# Reviewing a minibinder against UPF0102 protein CMO40_08860

The site on UPF0102 protein CMO40_08860 posed a mixed chemical problem: arginines and lysines lay beside leucines and a tryptophan. A binder had to cover nonpolar surface while accommodating charged groups that are costly to take out of water. The structures and outcomes described here were all predictions, with no affinity measurements behind them.

Target sequence: MNDPARKKMVFRTLQLRFSPSLNRPCRTAGKNHLAIGALGEKIARVHLRAAGRRILSCNFRAPRGGEVDIVARDGKTLTFVEVKTRTSREFGRPLDAVNNRKKQLMQRGAQEWLRLLGTRDLPWRFDVAEVILLEGEKPSIHIVEDVVC

Starting binder, 93 residues: MKKKKSKKEKKKEDLEIDLLILFVLFKHAKNPKDIKQAYDLLKEIFEESPDKKALKKIAKSQSHKFPPKYRKEFNEFVDEFFEELEKMEKKRR

Structure prediction before any mutation:
């Protein structure tokens, strides 16, 4: 049952937990894969916002199994962004790491977003955000726009 | 001669799109994480707004585009956001 008072209580709790800046040299030594990925997604959000996109949703999960790391509006265009976080520059391109299952999850997530908006005439695209976290350096990020899924 | 949209018309269109998306996030919120996403979007709209005092009124006025059963809850969500901002500002003084 959907309780409005519960939503208010959660809202107040969440607001008190907000903080701080990501504009510092990376510390990746000793961190596990999940922590590295979460940091990469946070950096991608900050970068996309600074580039003029409006962040609409993070880690969206559709009821039928779709997933999108970041949904952001770039002007009138809905951008569905997959975040790939790496700790070395020596590996292959980020696009090569997006397997077919991940592509299907993104497609389902994008379709759910479009269904919720009730219109299909807004432009949209898929992007990949490559975040490179090298120990002792500031984060590096590169956006590949309009990836075919 | 091509029609050019004014700066005011572009801002209105952007805000209307953002508020529609805010409503969608709020309507489908099922857990604390979903509510946080709606809060984060409203916070971002607030931080980018050139007229922060008018934003509250504009956001609530847009609720008339929503089904009646969600209008009260949405307006309460907006009120909660601005109440929490006021509390944070008073503590800093």
């Amino acid at each position: 049952m959907n309780d409005p008072a519960r939503k208010k209580m959660v809202f107040r709790t969440l607001q008190l937990r907000f903080s701080p800046s990501l504009n510092r040299p990376c510390r990746t030594a000793g961190k596990n894969h999940l922590a590295i990925g979460a940091l990469g997604e946070k950096i991608a959000r900050v970068h996309l916002r600074a580039a003029g996109r409006r962040i609409l949703s993070c880690n969206f999960r559709a009821p039928r199994g779709g997933e999108v790391d970041i949904v952001a509006r770039d002007g009138k265009t809905l951008t569905f962004v997959e975040v790939k976080t790496r700790t070395s520059r020596e590996f292959g391109r980020p696009l090569d790491a997006v397997n077919n299952r991940k592509k299907q999850l993104m497609q389902r997530g994008a379709q759910e977003w479009l269904r919720l908006l009730g219109t299909r005439d807004l432009p949209w695209r898929f992007d990949v955000a490559e975040v490179i976290l090298l120990e002792g350096e500031k984060p590096s990020i590169h956006i590949v726009e309009d990836v075919v899924c | 001669m091509k029609k050019k949209k004014s700066k005011k018309e572009k801002k209105k269109e952007d805000l209307e799109i953002d508020l529609l998306i805010l409503f969608v996030l709020f309507k489908h919120a099922k857990n604390p994480k979903d509510i946080k996403q709606a809060y984060d979007l409203l916070k971002e709209i607030f931080e980018e707004s050139p007229d922060k005092k008018a934003l509250k009124k504009i956001a609530k006025s847009q609720s008339h585009k929503f089904p009646p059963k969600y209008r009260k809850e949405f307006n309460e969500f907006v009120d909660e956001f601005f109440e929490e901002l006021e509390k944070m500002e008073k503590k800093r003084r």

Binder helices 1 and 2 supplied most of the initial contacts, while helix 4 met the target's N-terminal region. A script chose the binder mutations, and each trial was compared with the parent sequence, meaning the best design up to that point.

## The N-terminal contacts and the nonpolar patch

Trial 1 combined p.Glu80Ile and p.Glu84Asp in helix 4. Glu80 had rested against target Lys8 and Phe11, while Glu84 had grazed target Arg12 and Gln15. With both applied, predicted binding was reduced, and the parent sequence was kept. The variant could not be placed reliably on the target, so no contacts explained the loss.

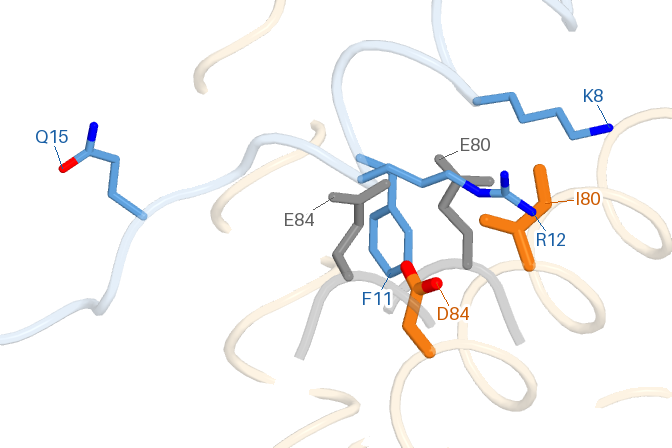
The p.Glu80Ile and p.Glu84Asp sites, with old side chains in gray, new ones in orange, and target Lys8, Phe11, Arg12 and Gln15 in blue. The close-ups each come from a single predicted structure, whose polar contacts are dashed; the text follows the consensus of the predictions, so the two can differ.

Trial 2 introduced p.Ile21Val in helix 1 and p.Ile35Leu in helix 2. Ile21 had touched target Leu56 and Trp113, and Ile35 target Phe11. The variant's affinity was estimated to be higher, and it became the parent sequence. Val21 kept both partners, while Leu35 met target Met9, Val10 and Thr13 in a shifted pose. Binder Phe26 and Ala29 gained backbone hydrogen bonds to target Arg6, and Phe26 reached target Val10, although binder Leu25 left target Trp113. Either change in shape may have let the helices settle more favorably.

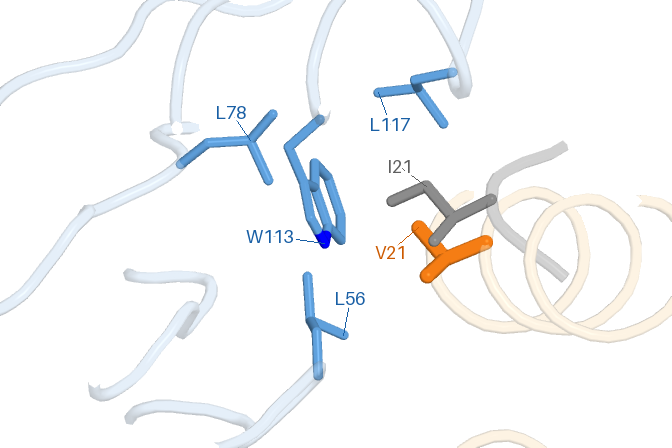
The p.Ile21Val site among target Leu56, Leu78, Trp113 and Leu117.

## The basic residues and the target strands

Trial 3 brought together p.Asp14Gln, p.Leu35Met and p.Glu44Pro. Asp14 had formed a salt bridge with target Arg73, and Leu35 had held its N-terminal contacts. Glu44 had paired with target Arg49 and made a backbone hydrogen bond to target Arg54. Modeling suggested much looser binding, and the mutations were dropped. No dependable pose emerged. Proline, which lacks an amide hydrogen, plausibly disturbed helix 2, though its effect was not isolated.

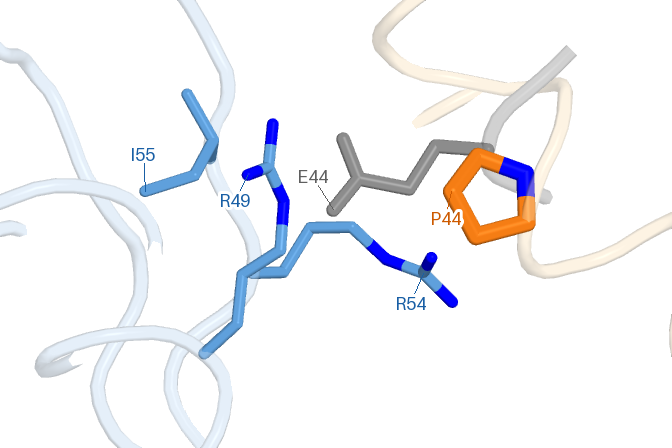
The p.Glu44Pro variant laid onto the parent pose, beside target Arg49, Arg54 and Ile55.

Trial 4 comprised p.Ile17Trp, p.Asn31Arg and p.Ile45Val. Ile17 in helix 1 had nestled against target Arg73, Lys76 and Leu122. Loop residue Asn31 and helix 2 residue Ile45 had only brushed target Met9 and Arg54, respectively. In the model, these mutations rendered the binder far less sticky, and none was retained. The binding geometry was uncertain, but tryptophan may have been too bulky, and another arginine may have suited this basic surface poorly.

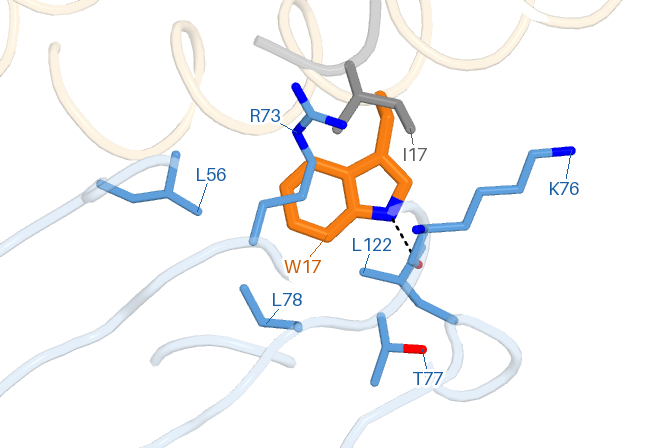
The p.Ile17Trp site with nearby target residues, including Arg73, Lys76 and Leu122.

Trial 5 paired p.Gln37Lys with p.Glu44Asp in helix 2. Gln37 had hydrogen-bonded to target Ser57 and the backbone of target Cys58, and Glu44 had bridged to target Arg49. The computed verdict was a loss, leaving the parent sequence in place. Lys37 kept only the Cys58 bond, and Asp44 only the backbone bond to target Arg54, while some packing elsewhere disappeared. Aspartate preserved the charge but was probably too short to reach Arg49.

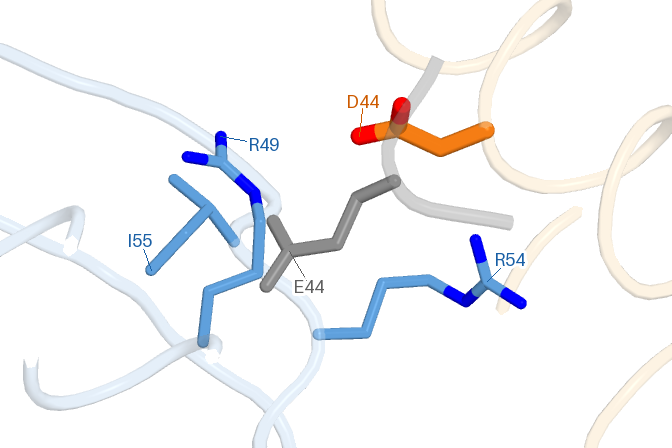
The p.Glu44Asp site facing target Arg49, Arg54 and Ile55.

Trial 6 made p.Leu35Ile, p.Lys36Ser and p.Glu44Lys. Leu35 had contacted target Met9, Val10 and Thr13, Lys36 had lain against the like-charged target Arg17, and Glu44 had paired with target Arg49. If tested, the variant was expected to come out far behind the parent sequence, so it was set aside. It yielded no trustworthy pose. Reversing a charge beside target arginines was a likely contributor.

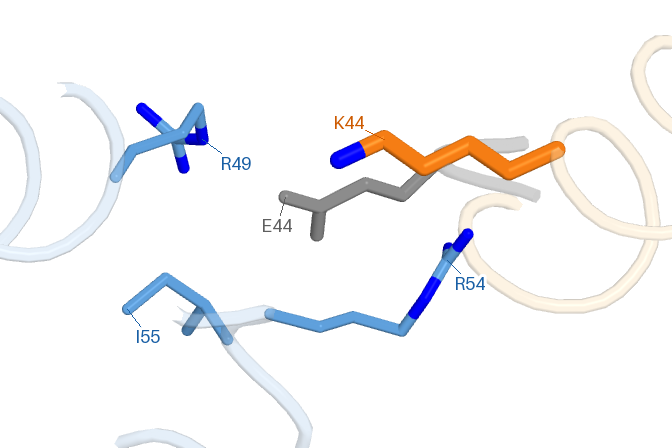
The p.Glu44Lys site with target Arg49, Arg54 and Ile55.

## The flanks of the interface

Trial 7 joined p.Glu13Asp, p.Leu35Asn and p.Glu76Tyr. Glu13 in helix 1 had formed a salt bridge with target Lys76, Leu35 had leaned on the target's N-terminal region, and Glu76 in helix 4 had skimmed target Lys7. With these applied, binding was predicted to weaken, and the parent sequence stood. None of the new residues held a stable contact. The pose moved, trading contacts with target Arg6, Val10 and Leu117 for others with Trp113 and Phe60. Shorter reach at position 13 and added polarity at 35 could each have mattered.

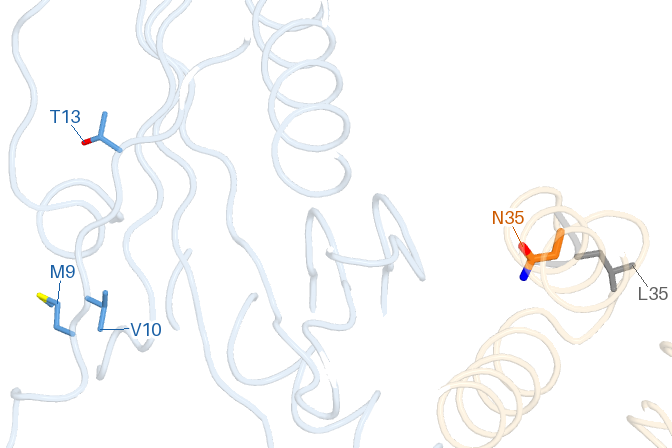
The p.Leu35Asn site near target Met9, Val10 and Thr13.

Trial 8 combined p.Asp14Leu in helix 1 with p.Glu48Asp in helix 2. The old residues had formed salt bridges with target Arg73 and Arg54, respectively. Affinity was estimated to be far higher than that of the parent sequence, and both mutations were carried forward. Leu14 gave up the salt bridge but lay against target Arg73, Gly75 and Lys76, while Asp48 preserved the Arg54 pairing. Arginine and lysine have long hydrocarbon stems, so leucine may have offered useful nonpolar cover, although the gain could be credited only to the pair.

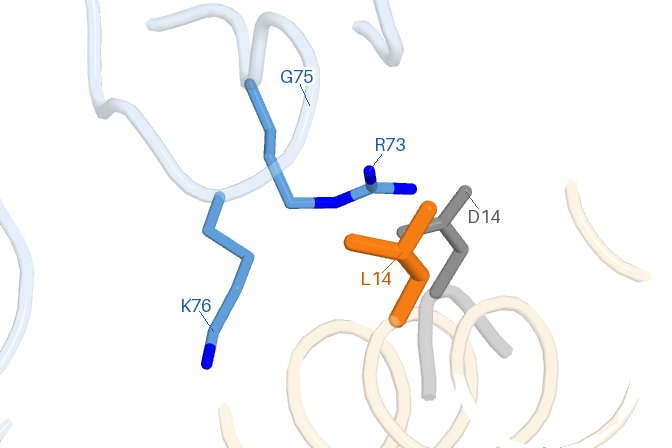
The p.Asp14Leu site beside target Arg73, Gly75 and Lys76.

Trial 9 introduced p.Val24Ile, p.Gln37Asp and p.Glu44Arg. Val24 in helix 1 had touched target Leu116 and Leu117, Gln37 had bonded to the target Cys58 backbone, and Glu44 had engaged target Arg49, Arg54 and Ile55. The modeled complex suggested looser binding, and the variant was not kept. Ile24 and Asp37 retained those partners, but Arg44 put a positive charge beside target Arg49. Replacing attraction with repulsion seemed the simplest explanation.

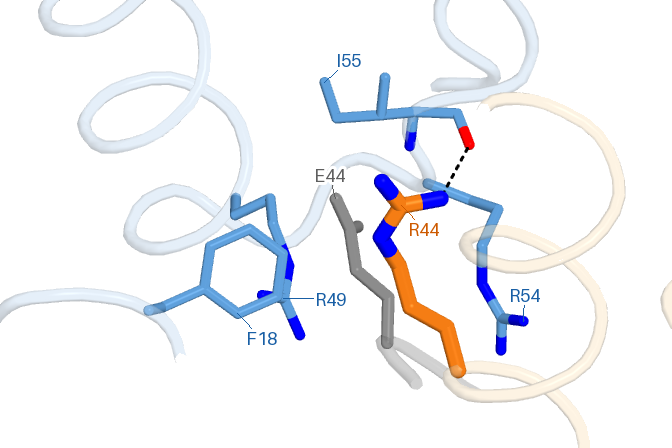
The p.Glu44Arg site among target Phe18, Arg49, Arg54 and Ile55.

Trial 10 made p.Lys30Val in a loop and p.Glu84Ser in helix 4. Lys30 had lacked a regular partner, and Glu84 had only grazed target Gln15. In the prediction, the pair rendered the binder much less sticky, and it was discarded. Neither new residue engaged the target, yet the pose shifted. Target Arg54 lost its salt bridge with binder Asp48 and its backbone bond with binder Glu44. The local contacts did not explain this apparently indirect effect.

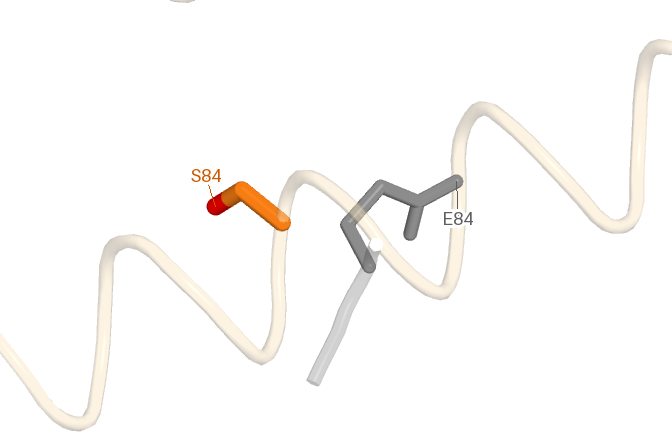
The p.Glu84Ser site, with the old binder laid onto the new pose and no target residue near enough to draw.

## Helix 1 and its neighbors on helix 2

Trial 11 paired p.Ile17Val with p.Lys36Glu. Ile17 had contacted target Arg73 and Leu122, while Lys36 by then had no persistent partner. The computed verdict was roughly neutral, and the parent sequence stayed. Val17 kept both contacts, and Glu36 merely brushed target Thr13 and Arg17. A smaller branched side chain apparently sufficed at position 17.

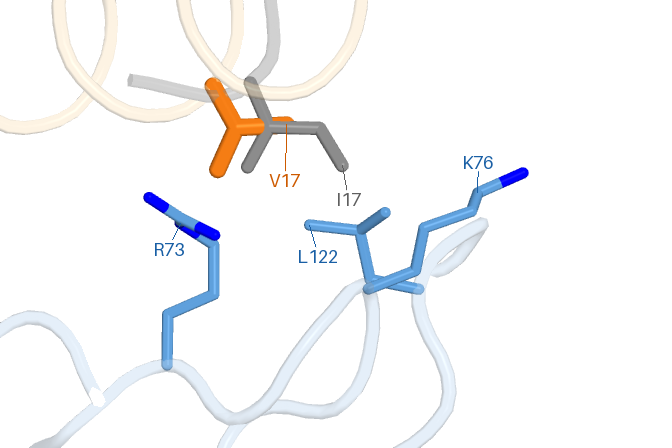
The p.Ile17Val site with target Arg73, Lys76 and Leu122.

Trial 12 comprised p.Leu20His and p.Phe23Ile in helix 1 and p.Tyr39Phe in helix 2. Only Leu20 had made a consistent contact, with target Leu117. If tested, this variant was expected to come out ahead, and it became the parent sequence. His20 hydrogen-bonded to the target Leu117 backbone and rested against target Leu117 and Arg120. Ile23 and Phe39 found no lasting partners, and binder Leu35 left target Val10 as the pose shifted. Histidine's combination of packing and hydrogen bonding may have helped, though the other mutations could have acted indirectly.

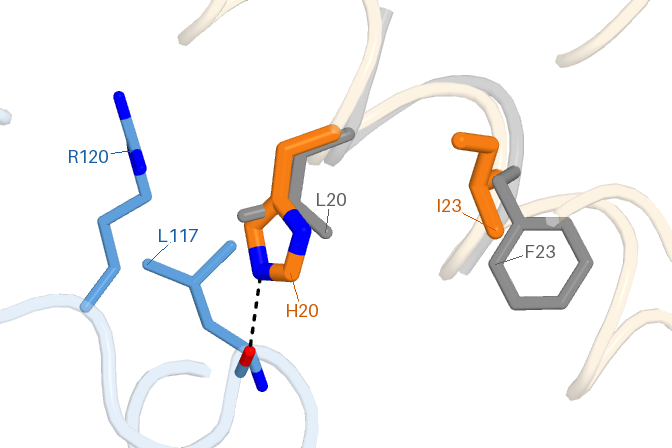
The p.Leu20His and p.Phe23Ile sites with target Leu117 and Arg120.

Trial 13 combined p.Asp18Gln and p.His20Glu. Asp18 had bridged target Arg54 and Arg73, and His20 had engaged target Leu117 and Arg120. With both applied, predicted binding was greatly reduced, and neither was adopted. No reliable complex was obtained. Neutral glutamine could not sustain the salt bridges, and glutamate could not donate a hydrogen bond as histidine can, so either may have been responsible.

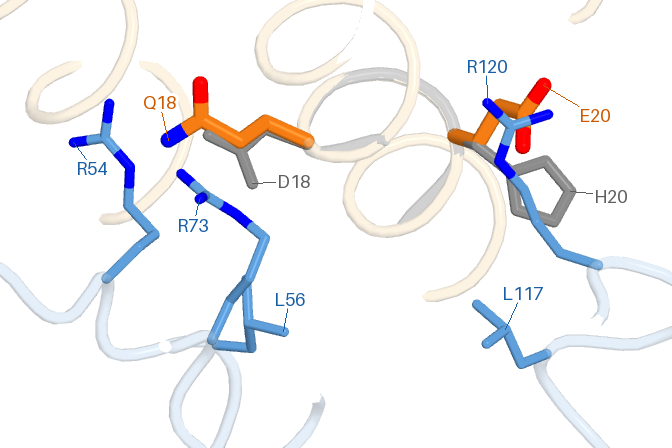
The p.Asp18Gln and p.His20Glu variant laid onto the parent pose, with target Arg54, Leu56, Arg73, Leu117 and Arg120.

Trial 14 introduced p.Val21Thr and p.Glu44His. Val21 had sat against target Leu56 and Trp113, while Glu44 had bridged target Arg49 and Arg54. Affinity was estimated to be lower, so the parent sequence remained. Thr21 kept its neighbors, but His44 made neither salt bridge. In the altered pose, binder Asp48 paired with target Arg49, and binder Leu14 left target Gly75. The missing charge and a hydroxyl in nonpolar surroundings were both plausible costs.

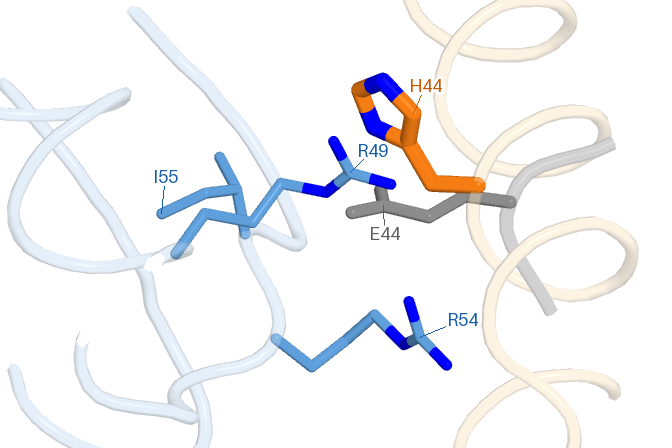
The p.Glu44His site beside target Arg49, Arg54 and Ile55.

Trial 15 made p.Val21Ile and p.Leu41Ile. Val21 had touched target Leu56 and Trp113, and Leu41 in helix 2 target Arg54 and Leu56. The modeled complex suggested much looser binding, and both mutations were dropped. Ile21 additionally reached target Leu117, but Ile41 lost target Arg54, as did the salt bridge from binder Glu44. Extra bulk or altered branching may have disturbed the fit around that arginine.

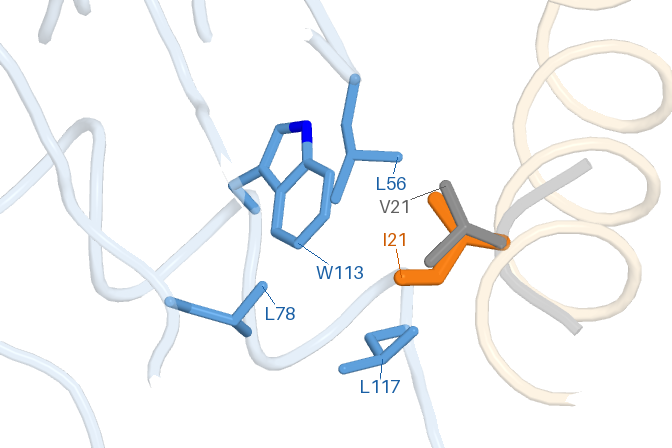
The p.Val21Ile site among target Leu56, Leu78, Trp113 and Leu117.

## The whole interface

The best design came from trial 12. It had a confidently modeled interface and was predicted to bind far better than the start. It carried p.Asp14Leu, p.Leu20His, p.Ile21Val, p.Phe23Ile, p.Ile35Leu, p.Tyr39Phe and p.Glu48Asp.

Final sequence: MKKKKSKKEKKKELLEIDLHVLIVLFKHAKNPKDLKQAFDLLKEIFEDSPDKKALKKIAKSQSHKFPPKYRKEFNEFVDEFFEELEKMEKKRR

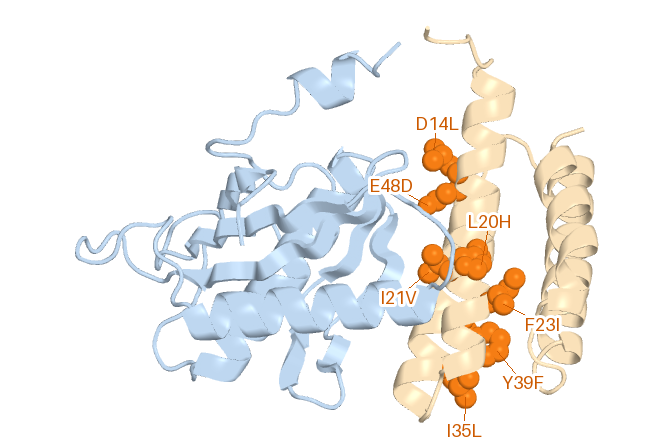
The final complex, with the target pale blue, the binder pale orange and side chains that differ from the start as orange spheres.

No mutation was tried alone, so individual preferences remained inferences. On binder helix 1, the predictions favored leucine at 14 and isoleucine or valine at 17 against target Arg73, histidine at 20 by the target Leu117 backbone, and compact valines at 21 and 24 over target Leu56, Trp113, Leu116 and Leu117. Along the target strands, they favored binder Gln37 and Leu41, with binder Asp18, Glu44 and Asp48 answering the charges of target Arg49, Arg54 and Arg73.

Every variant that replaced binder Glu44 fared worse in the predictions. Also disfavored were variants with tryptophan at binder position 17, a neutral residue at 18 together with an acid at 20, threonine or isoleucine at 21, or isoleucine at 41. Overall, the predictions favored modest, well-fitted nonpolar side chains flanked by acids long enough to reach the target's arginines.